Mutating a minibinder against an archaeal nucleotidyltransferase domain protein

A methionine sits on a helix of the target, its oily side chain flanked by two acidic aspartates. The target is a nucleotidyltransferase domain-containing protein from a Thermoproteota archaeon, and an 85-residue minibinder lays two helices across this site. All structures and binding outcomes here are computed predictions, not measurements.

Target sequence: MIEKLREVLEEEENVVVAYLYGSRARGDFHEKSDVDIAVLVRDLPSPEENPFYEVDLSLKLSRATGADVEVKVLNDKPLVFLCQVLRHGKLIISKDEGMRVKFEASTLDRCMDFRPFLETYNRIRERRMEWR

Starting binder: MSAELLIAELEFFLDKVNEYMRYYRRQRREIEERRRRRGDDDDDDDAADDLLLEVYDEKLERFKKRKDELESEIQAFREELRKSQ

Predicted complex (target, then binder):
């Protein structure tokens, strides 16, 4: 499966970096778990010009692998999502080291600046878990 | 969050900072070698390289500050963990 994902993603000129994240990256998945892929692209498609880019790529990967693949484009996602991918994602494609380092380094800086917020959020989640 | 989990998170960020600093140092060395090969004949190329060196030096400075902050925090939490044992 991962090799097939790599093959298709290598042929996608707009895809520069790709990460596997979610349950499959953590190793706690089962057969019907989604395959979560995050991609960094060269040119972010305008929502007005191509609102279906993520869906089209998801369908292409799902057909190639036989799995339920969901693609998210990193270029326009909120910081909390980027932090999760940076921390927990597994790199599967890196076509341009410079673009990858630039993206990851900038994201890491932002994640570290928001760390008090993330710690407060996690503390609230842990209290709710204890409540049960 | 336990102290052990927090220390592990900080060490992950520290490893990433070190990786990025190694990349930028490598880019700086490549530019310096490129300038040595060219010699004095290309003033416009030297000016462009100077701008790139400035950008990379700024990034290295920023990550040096991050590295120092992370190392200080890791040390503080390790000390607190030792006192609690």
């Amino acid at each position: 499966m991962i090799e097939k994902l790599r093959e298709v993603l290598e042929e996608e000129e707009n895809v520069v970096v790709a990460y596997l994240y979610g349950s499959r990256a953590r190793g706690d998945f089962h057969e019907k778990s989604d395959v979560d892929i995050a991609v960094l692209v060269r040119d972010l498609p305008s929502p007005e010009e191509n609102p279906f880019y993520e869906v089209d790529l998801s369908l292409k990967l799902s057909r190639a692998t036989g799995a339920d693949v969901e693609v998210k484009v990193l270029n326009d996602k909120p910081l909390v999502f980027l932090c999760q991918v940076l921390r927990h994602g597994k790199l599967i494609i890196s076509k341009d080291e410079g673009m990858r380092v630039k993206f990851e380094a900038s994201t890491l800086d932002r994640c570290m600046d928001f760390r008090p917020f993330l710690e407060t959020y996690n503390r609230i989640r842990e209290r709710r878990m204890e409540w049960r | 969050m336990s102290a052990e989990l927090l220390i592990a998170e900080l060490e992950f960020f520290l490893d990433k900072v070190n990786e990025y600093m190694r990349y930028y140092r490598r880019q700086r060395r490549e530019i310096e070698e490129r300038r040595r090969r060219r010699g004095d004949d290309d003033d416009d190329d030297d000016a462009a390289d100077d701008l790139l060196l400035e950008v990379y030096d700024e990034k290295l400075e920023r990550f040096k500050k991050r590295k120092d902050e992370l190392e200080s925090e890791i040390q503080a939490f390790r000390e607190e963990l030792r006192k609690s044992q």

Each mutant is made from the parent, meaning the best design so far. Residues named with numbers up to 85 belong to the binder, and higher numbers to the target.

1. How would binding shift with E to Q at position 9, Y to H at position 23 and L to F at position 70? Binder E9 forms a salt bridge with target R87, Y23 rests against E97, G98 and V101, and L70 touches M112. Prediction: it would likely weaken greatly. The mutant has no reliable placement on the target, and the blame cannot be divided among the mutations.

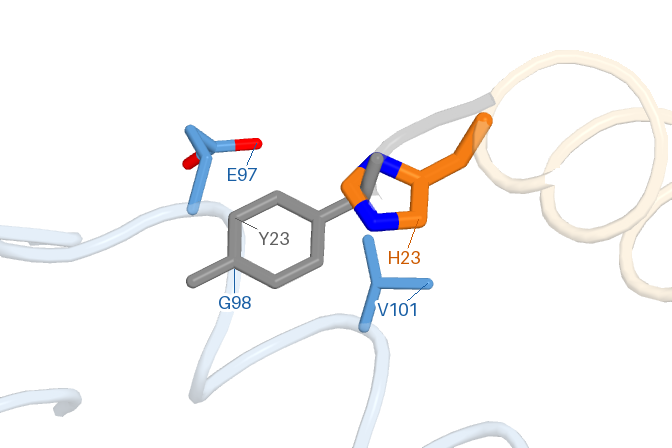
Y to H at position 23 beside target E97, G98 and V101, with the old side chain gray, the new one orange and target residues blue. Only one of the repeated predictions is pictured each time, with dashes for its possible hydrogen bonds; the discussion ignores those that don't recur across predictions.

2. Is E to D at position 19 beneficial, detrimental or neutral? E19, on the binder's first helix, pairs with target R100. Prediction: strongly detrimental. No dependable bound arrangement emerges. Aspartate keeps the charge but is one carbon shorter, so reach may matter here.

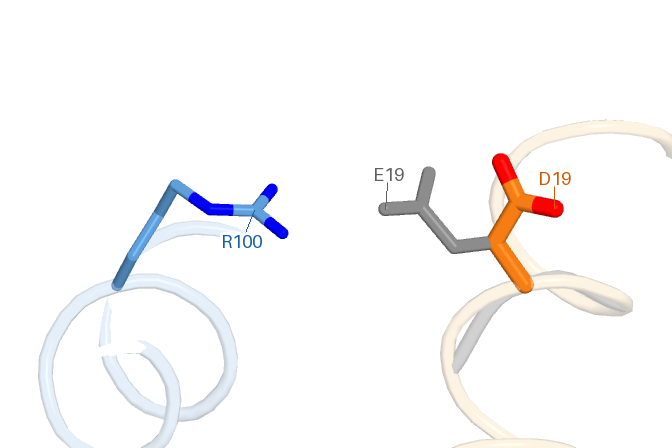
E to D at position 19, with target R100.

3. Is affinity likely to rise or fall with E to Y at position 9, which replaces the first-helix partner of target R87? Prediction: likely to fall sharply. The binder's placement becomes uncertain. A bulky, neutral ring may be a poor substitute for an acid beside arginine.

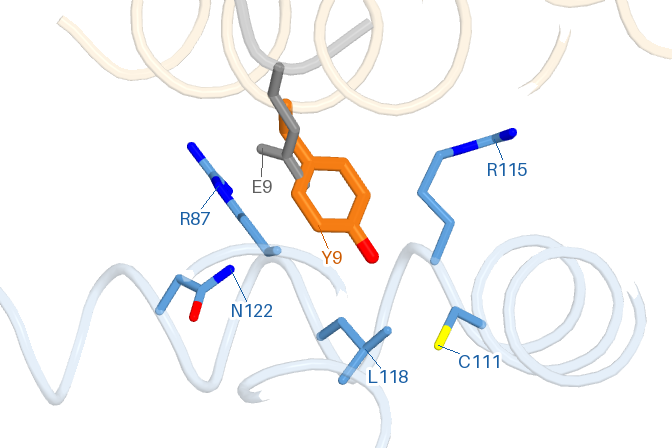
E to Y at position 9, with target R87, C111, R115, L118 and N122.

4. Does F to W at position 12 leave binding better or worse than the parent's? F12, on the first helix, lies against target L86 and R87. Prediction: better, and this mutant becomes the parent. W12 keeps both contacts and adds L108, suggesting that the larger ring covers more nonpolar surface. The gain comes even though R87 loses its salt bridge to binder E9 and its packing with F13.

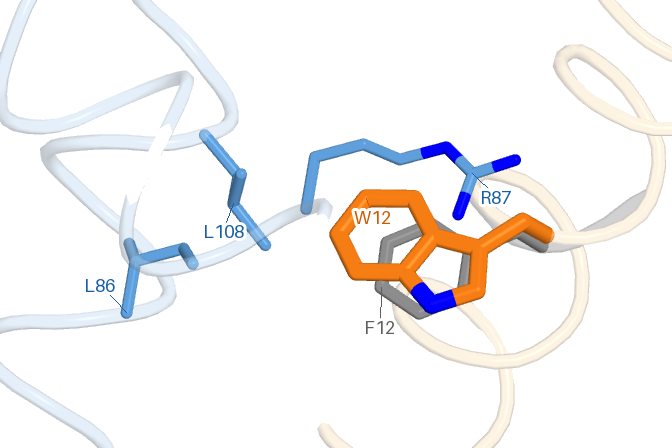
F to W at position 12, with target L86, R87 and L108.

5. Does E to M at position 9 strengthen binding? In this parent, E9 only grazes target R87. Prediction: no, binding gets much weaker. M9 also grazes R87, but the binder shifts and its R66 loses a hydrogen bond to the backbone of target D109. The acid may help orient the binder, though its local contacts do not explain so large a loss.

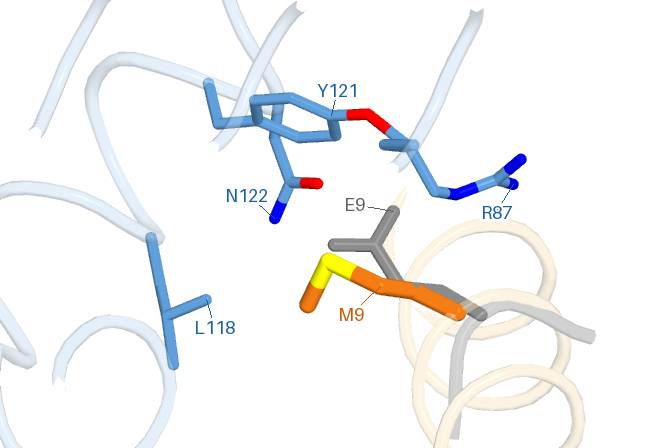
E to M at position 9, with target R87, L118, Y121 and N122.

6. How would binding shift with E to I at position 19? E19 pairs with target R100 while lying near the like-charged E104. Prediction: it would likely weaken. I19 makes no lasting target contact, although binder E9 regains its bridge to R87. Together with the aspartate mutant, this suggests that position 19 needs both charge and length.

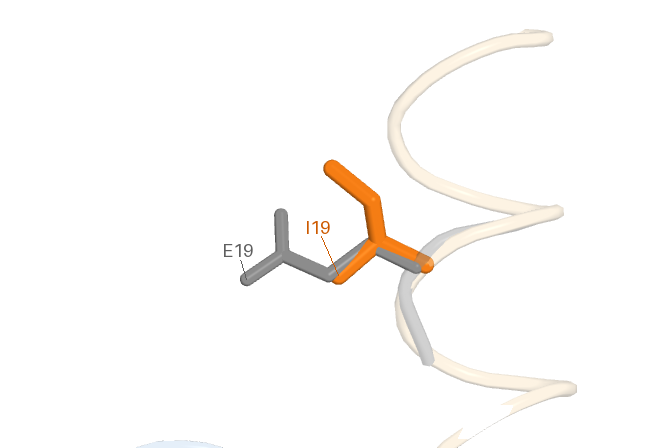
E to I at position 19, with no target residue near enough to draw.

7. Is K to M at position 16 beneficial, detrimental or neutral? K16, on the first helix, bridges to target E104, leans on L108 and sits near the positive R100. Prediction: detrimental. M16 only brushes E104 and L108, while binder E9 again pairs with R87. Lysine's attraction to E104 probably outweighs any repulsion from R100.

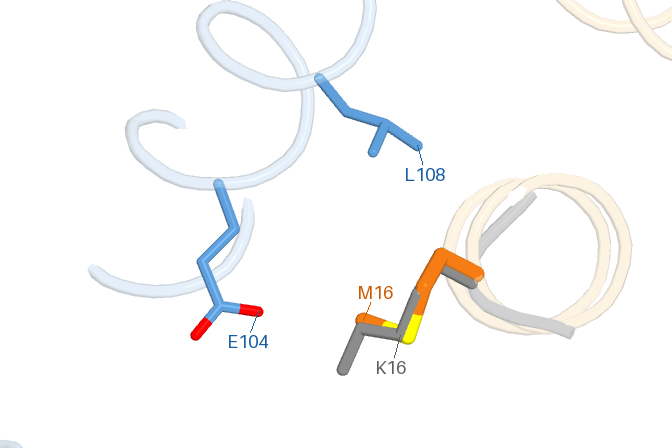
K to M at position 16, with target E104 and L108.

8. Is the mutant with R to P at position 66 likely to gain or lose affinity? R66, on the second helix, forms salt bridges with target D109 and D113, hydrogen-bonds to the D109 backbone and lies against M112. Prediction: likely to lose a great deal. No convincing complex forms. Proline cannot supply those polar interactions and may also distort the helix.

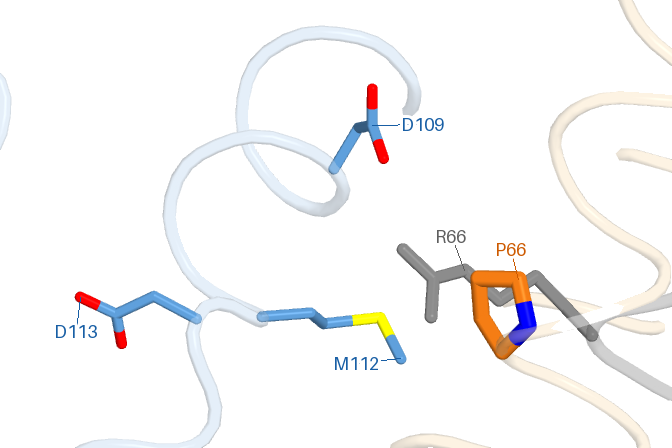
R to P at position 66, with target D109, M112 and D113.

9. Does F to V at position 13 leave binding better or worse? F13, on the first helix, contacts target L108, C111 and M112. Prediction: worse. V13 reaches only L108, and binder K16 loses its packing there, though the E9 bridge to R87 returns. Valine is probably too short to cover M112.

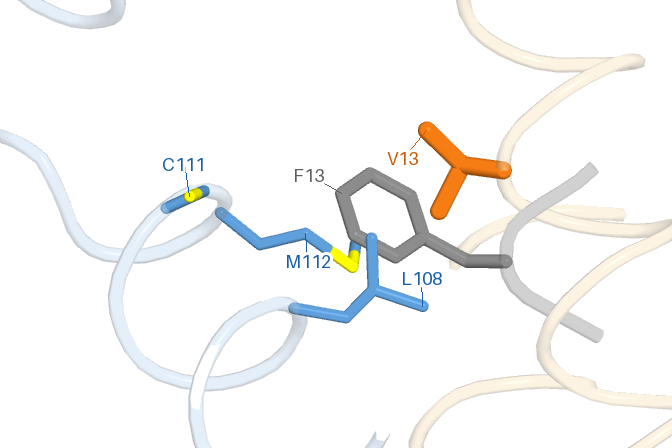
F to V at position 13, with target L108, C111 and M112.

10. Does L to I at position 70 strengthen binding? L70 meets target M112 from the second helix. Prediction: no, binding gets weaker. I70 still meets M112 and binder E9 regains R87, but R66 loses its hydrogen bond to the target D109 backbone. Branching closer to the backbone may disturb the fit of R66, a helical turn away.

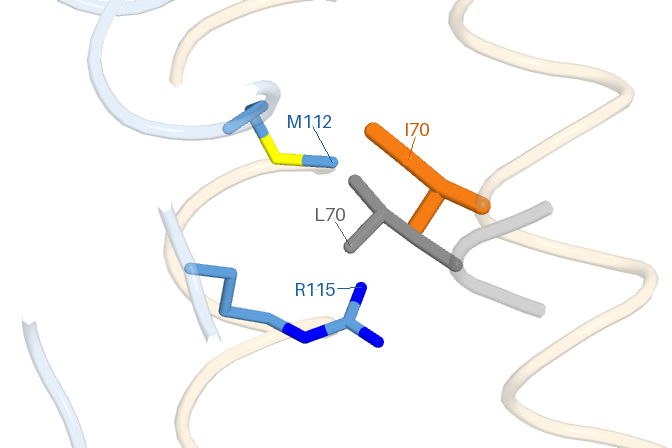
L to I at position 70, with target M112 and R115.

11. How would binding shift with W to F at position 12, F to L at position 13 and R to H at position 62? W12 touches target L86, R87 and L108; F13 touches L108, C111 and M112; R62 bridges to D109 and D113. Prediction: it would likely weaken greatly. The binder moves, F12 lacks the L108 contact, L13 keeps only M112, and H62 touches and hydrogen-bonds to D109. Undoing the earlier tryptophan gain plausibly contributes, but the effects are not separated.

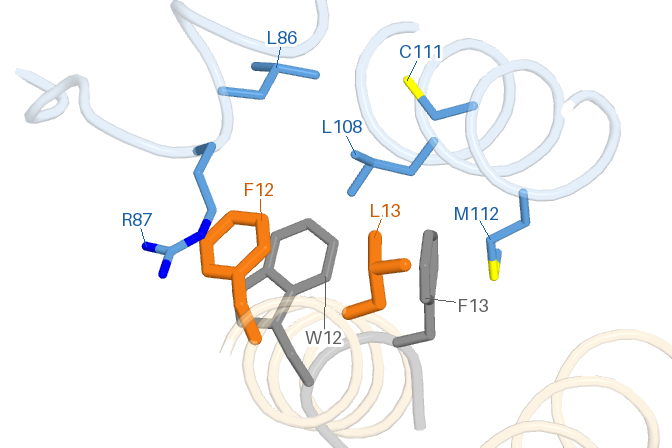
W to F at position 12 and F to L at position 13, with target L86, R87, L108, C111 and M112.

12. Is R to T at position 66 beneficial, detrimental or neutral? The arginine engages target D109, M112 and D113. Prediction: strongly detrimental. The binder cannot be placed with confidence. Since threonine and proline both fare badly, the loss of arginine's reach and charge seems a better explanation than helix breaking alone.

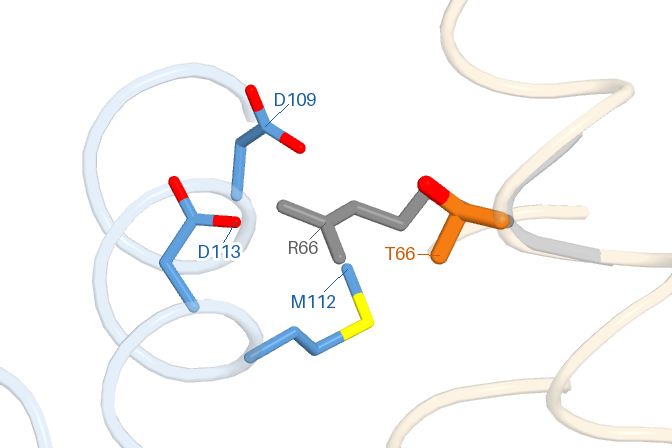
R to T at position 66, with target D109, M112 and D113.

13. Is affinity likely to rise or fall with F to M at position 13? The parent's ring lies against target L108, C111 and M112. Prediction: likely to rise, and M13 joins W12 in the parent. M13 packs only against M112, and binder K16 leaves L108, but E9 regains R87 and E73 meets target Y121. A long, flexible side chain may keep hold of M112, as valine could not, while letting the helices settle.

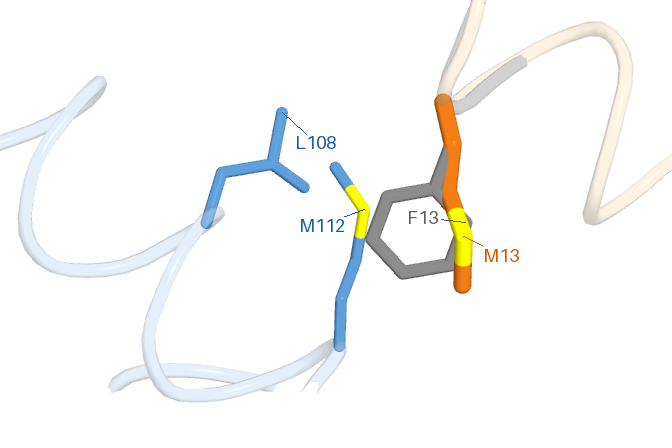
F to M at position 13, with target L108 and M112.

14. Is binding better or worse with E to Q at position 9, M to E at position 13 and Y to V at position 24? These binder residues contact target R87, M112 and V101, respectively. Prediction: far worse. There is no trustworthy bound structure to inspect. Removing a salt bridge, placing a charge against methionine and shrinking a ring could each contribute.

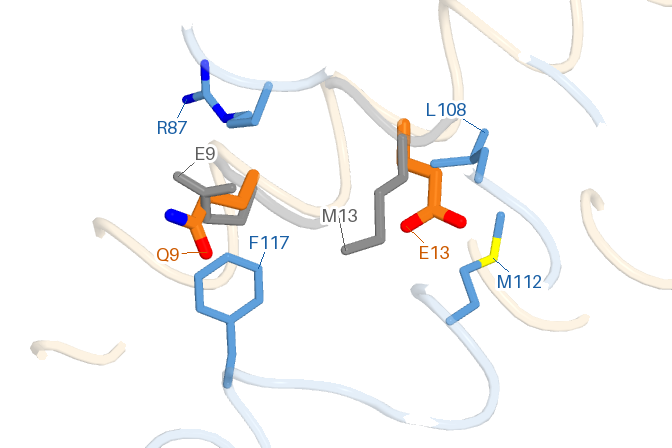
E to Q at position 9 and M to E at position 13, with target R87, L108, M112 and F117.

15. Does V to I at position 17 strengthen binding? V17, on the first helix, makes only glancing contact with target L108 and M112. Prediction: no, binding stays about the same, and the parent is kept. I17 packs against M112, but the binder shifts and its L6, E73 and F77 leave target Y121. The gain and losses may cancel.

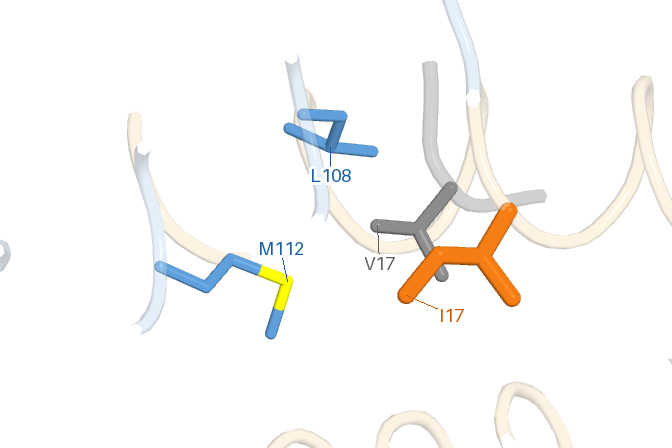
V to I at position 17, with target L108 and M112.

16. How would binding shift with E to K at position 19, Y to V at position 23 and E to D at position 80? E19 pairs with target R100, Y23 covers E97, G98 and V101, and E80 touches and pairs with R128. Prediction: it would likely weaken greatly. K19 has no stable partner, V23 keeps only V101, and D80 hydrogen-bonds to target Y121. Binder K16 also loses E104, and Y20 loses V101. Charge reversal beside R100 is a reasonable suspect, but it is not tested alone.

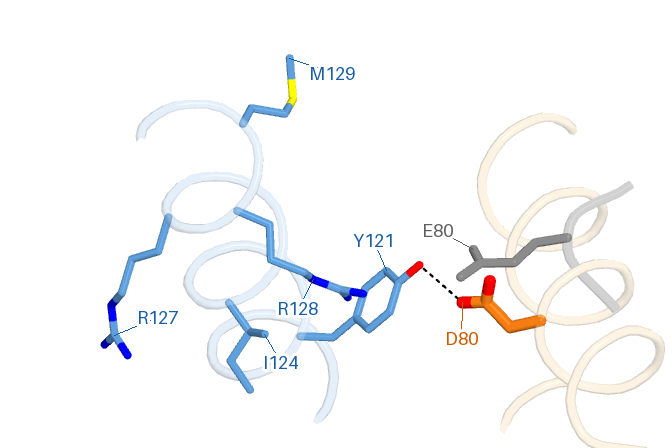
E to D at position 80, with target Y121, I124, R127, R128 and M129.

17. Is the combination of L to Q at position 6, R to M at position 35 and R to H at position 62 beneficial, detrimental or neutral? L6 touches target Y121 and I124, R35 has no lasting target contact, and R62 bridges to D109 and D113. Prediction: beneficial, and all three mutations are kept. H62 touches and hydrogen-bonds to D109, while Q6 and M35 have no regular target partner. Binder E73 and F77 leave Y121, and E80 stops packing against R128. These contacts do not explain the gain, and no single mutation can take the credit.

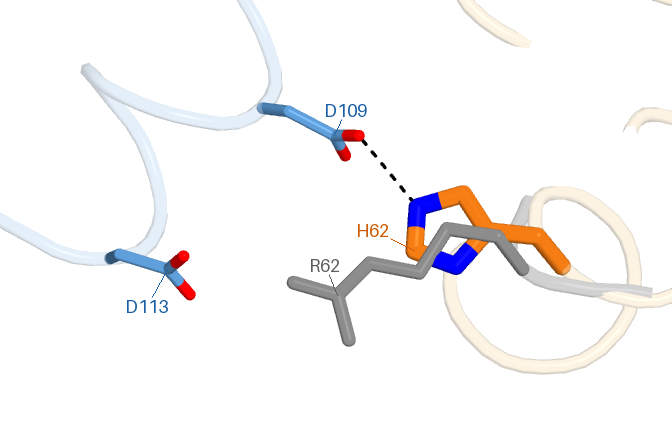
R to H at position 62, with target D109 and D113.

Mutant 17 is the best design overall, with a confidently modelled interface and far better predicted binding than the start. It carries the new residues Q6, W12, M13, M35 and H62.

Final binder: MSAELQIAELEWMLDKVNEYMRYYRRQRREIEERMRRRGDDDDDDDAADDLLLEVYDEKLEHFKKRKDELESEIQAFREELRKSQ

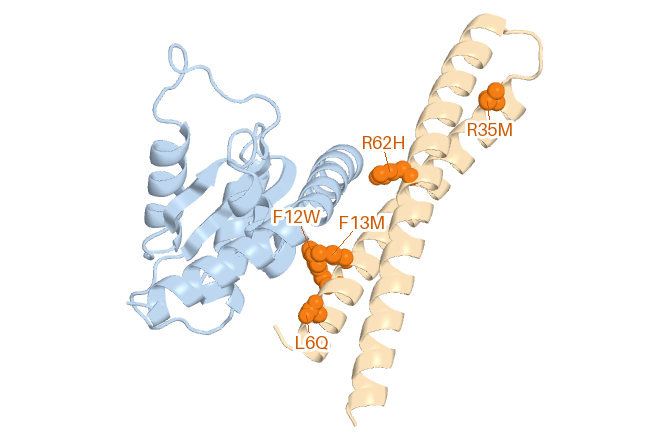
The final complex, with the target pale blue, the binder pale orange and side chains that differ from the start as orange spheres.

For this target, the predictions favor a nonpolar center bordered by matched charges. In the center, they favor tryptophan at binder position 12 to span target L86, R87 and L108, with methionine at 13 and leucine at 70 against M112. The binder's aromatic Y20, Y23, Y24 and F63 cover the stretch around target V101 and A105, though none is tested alone.

Around that center, they favor long charged side chains: glutamate at 9 for target R87, lysine at 16 for E104, glutamate at 19 for R100, and arginine at 66 for D109 and D113. Histidine at 62 can serve beside D109, but its own effect is unknown. The predictions argue against neutralizing or shortening the residues at 9, 16, 19 and 66, and against side chains that branch near the backbone at 13 or 70.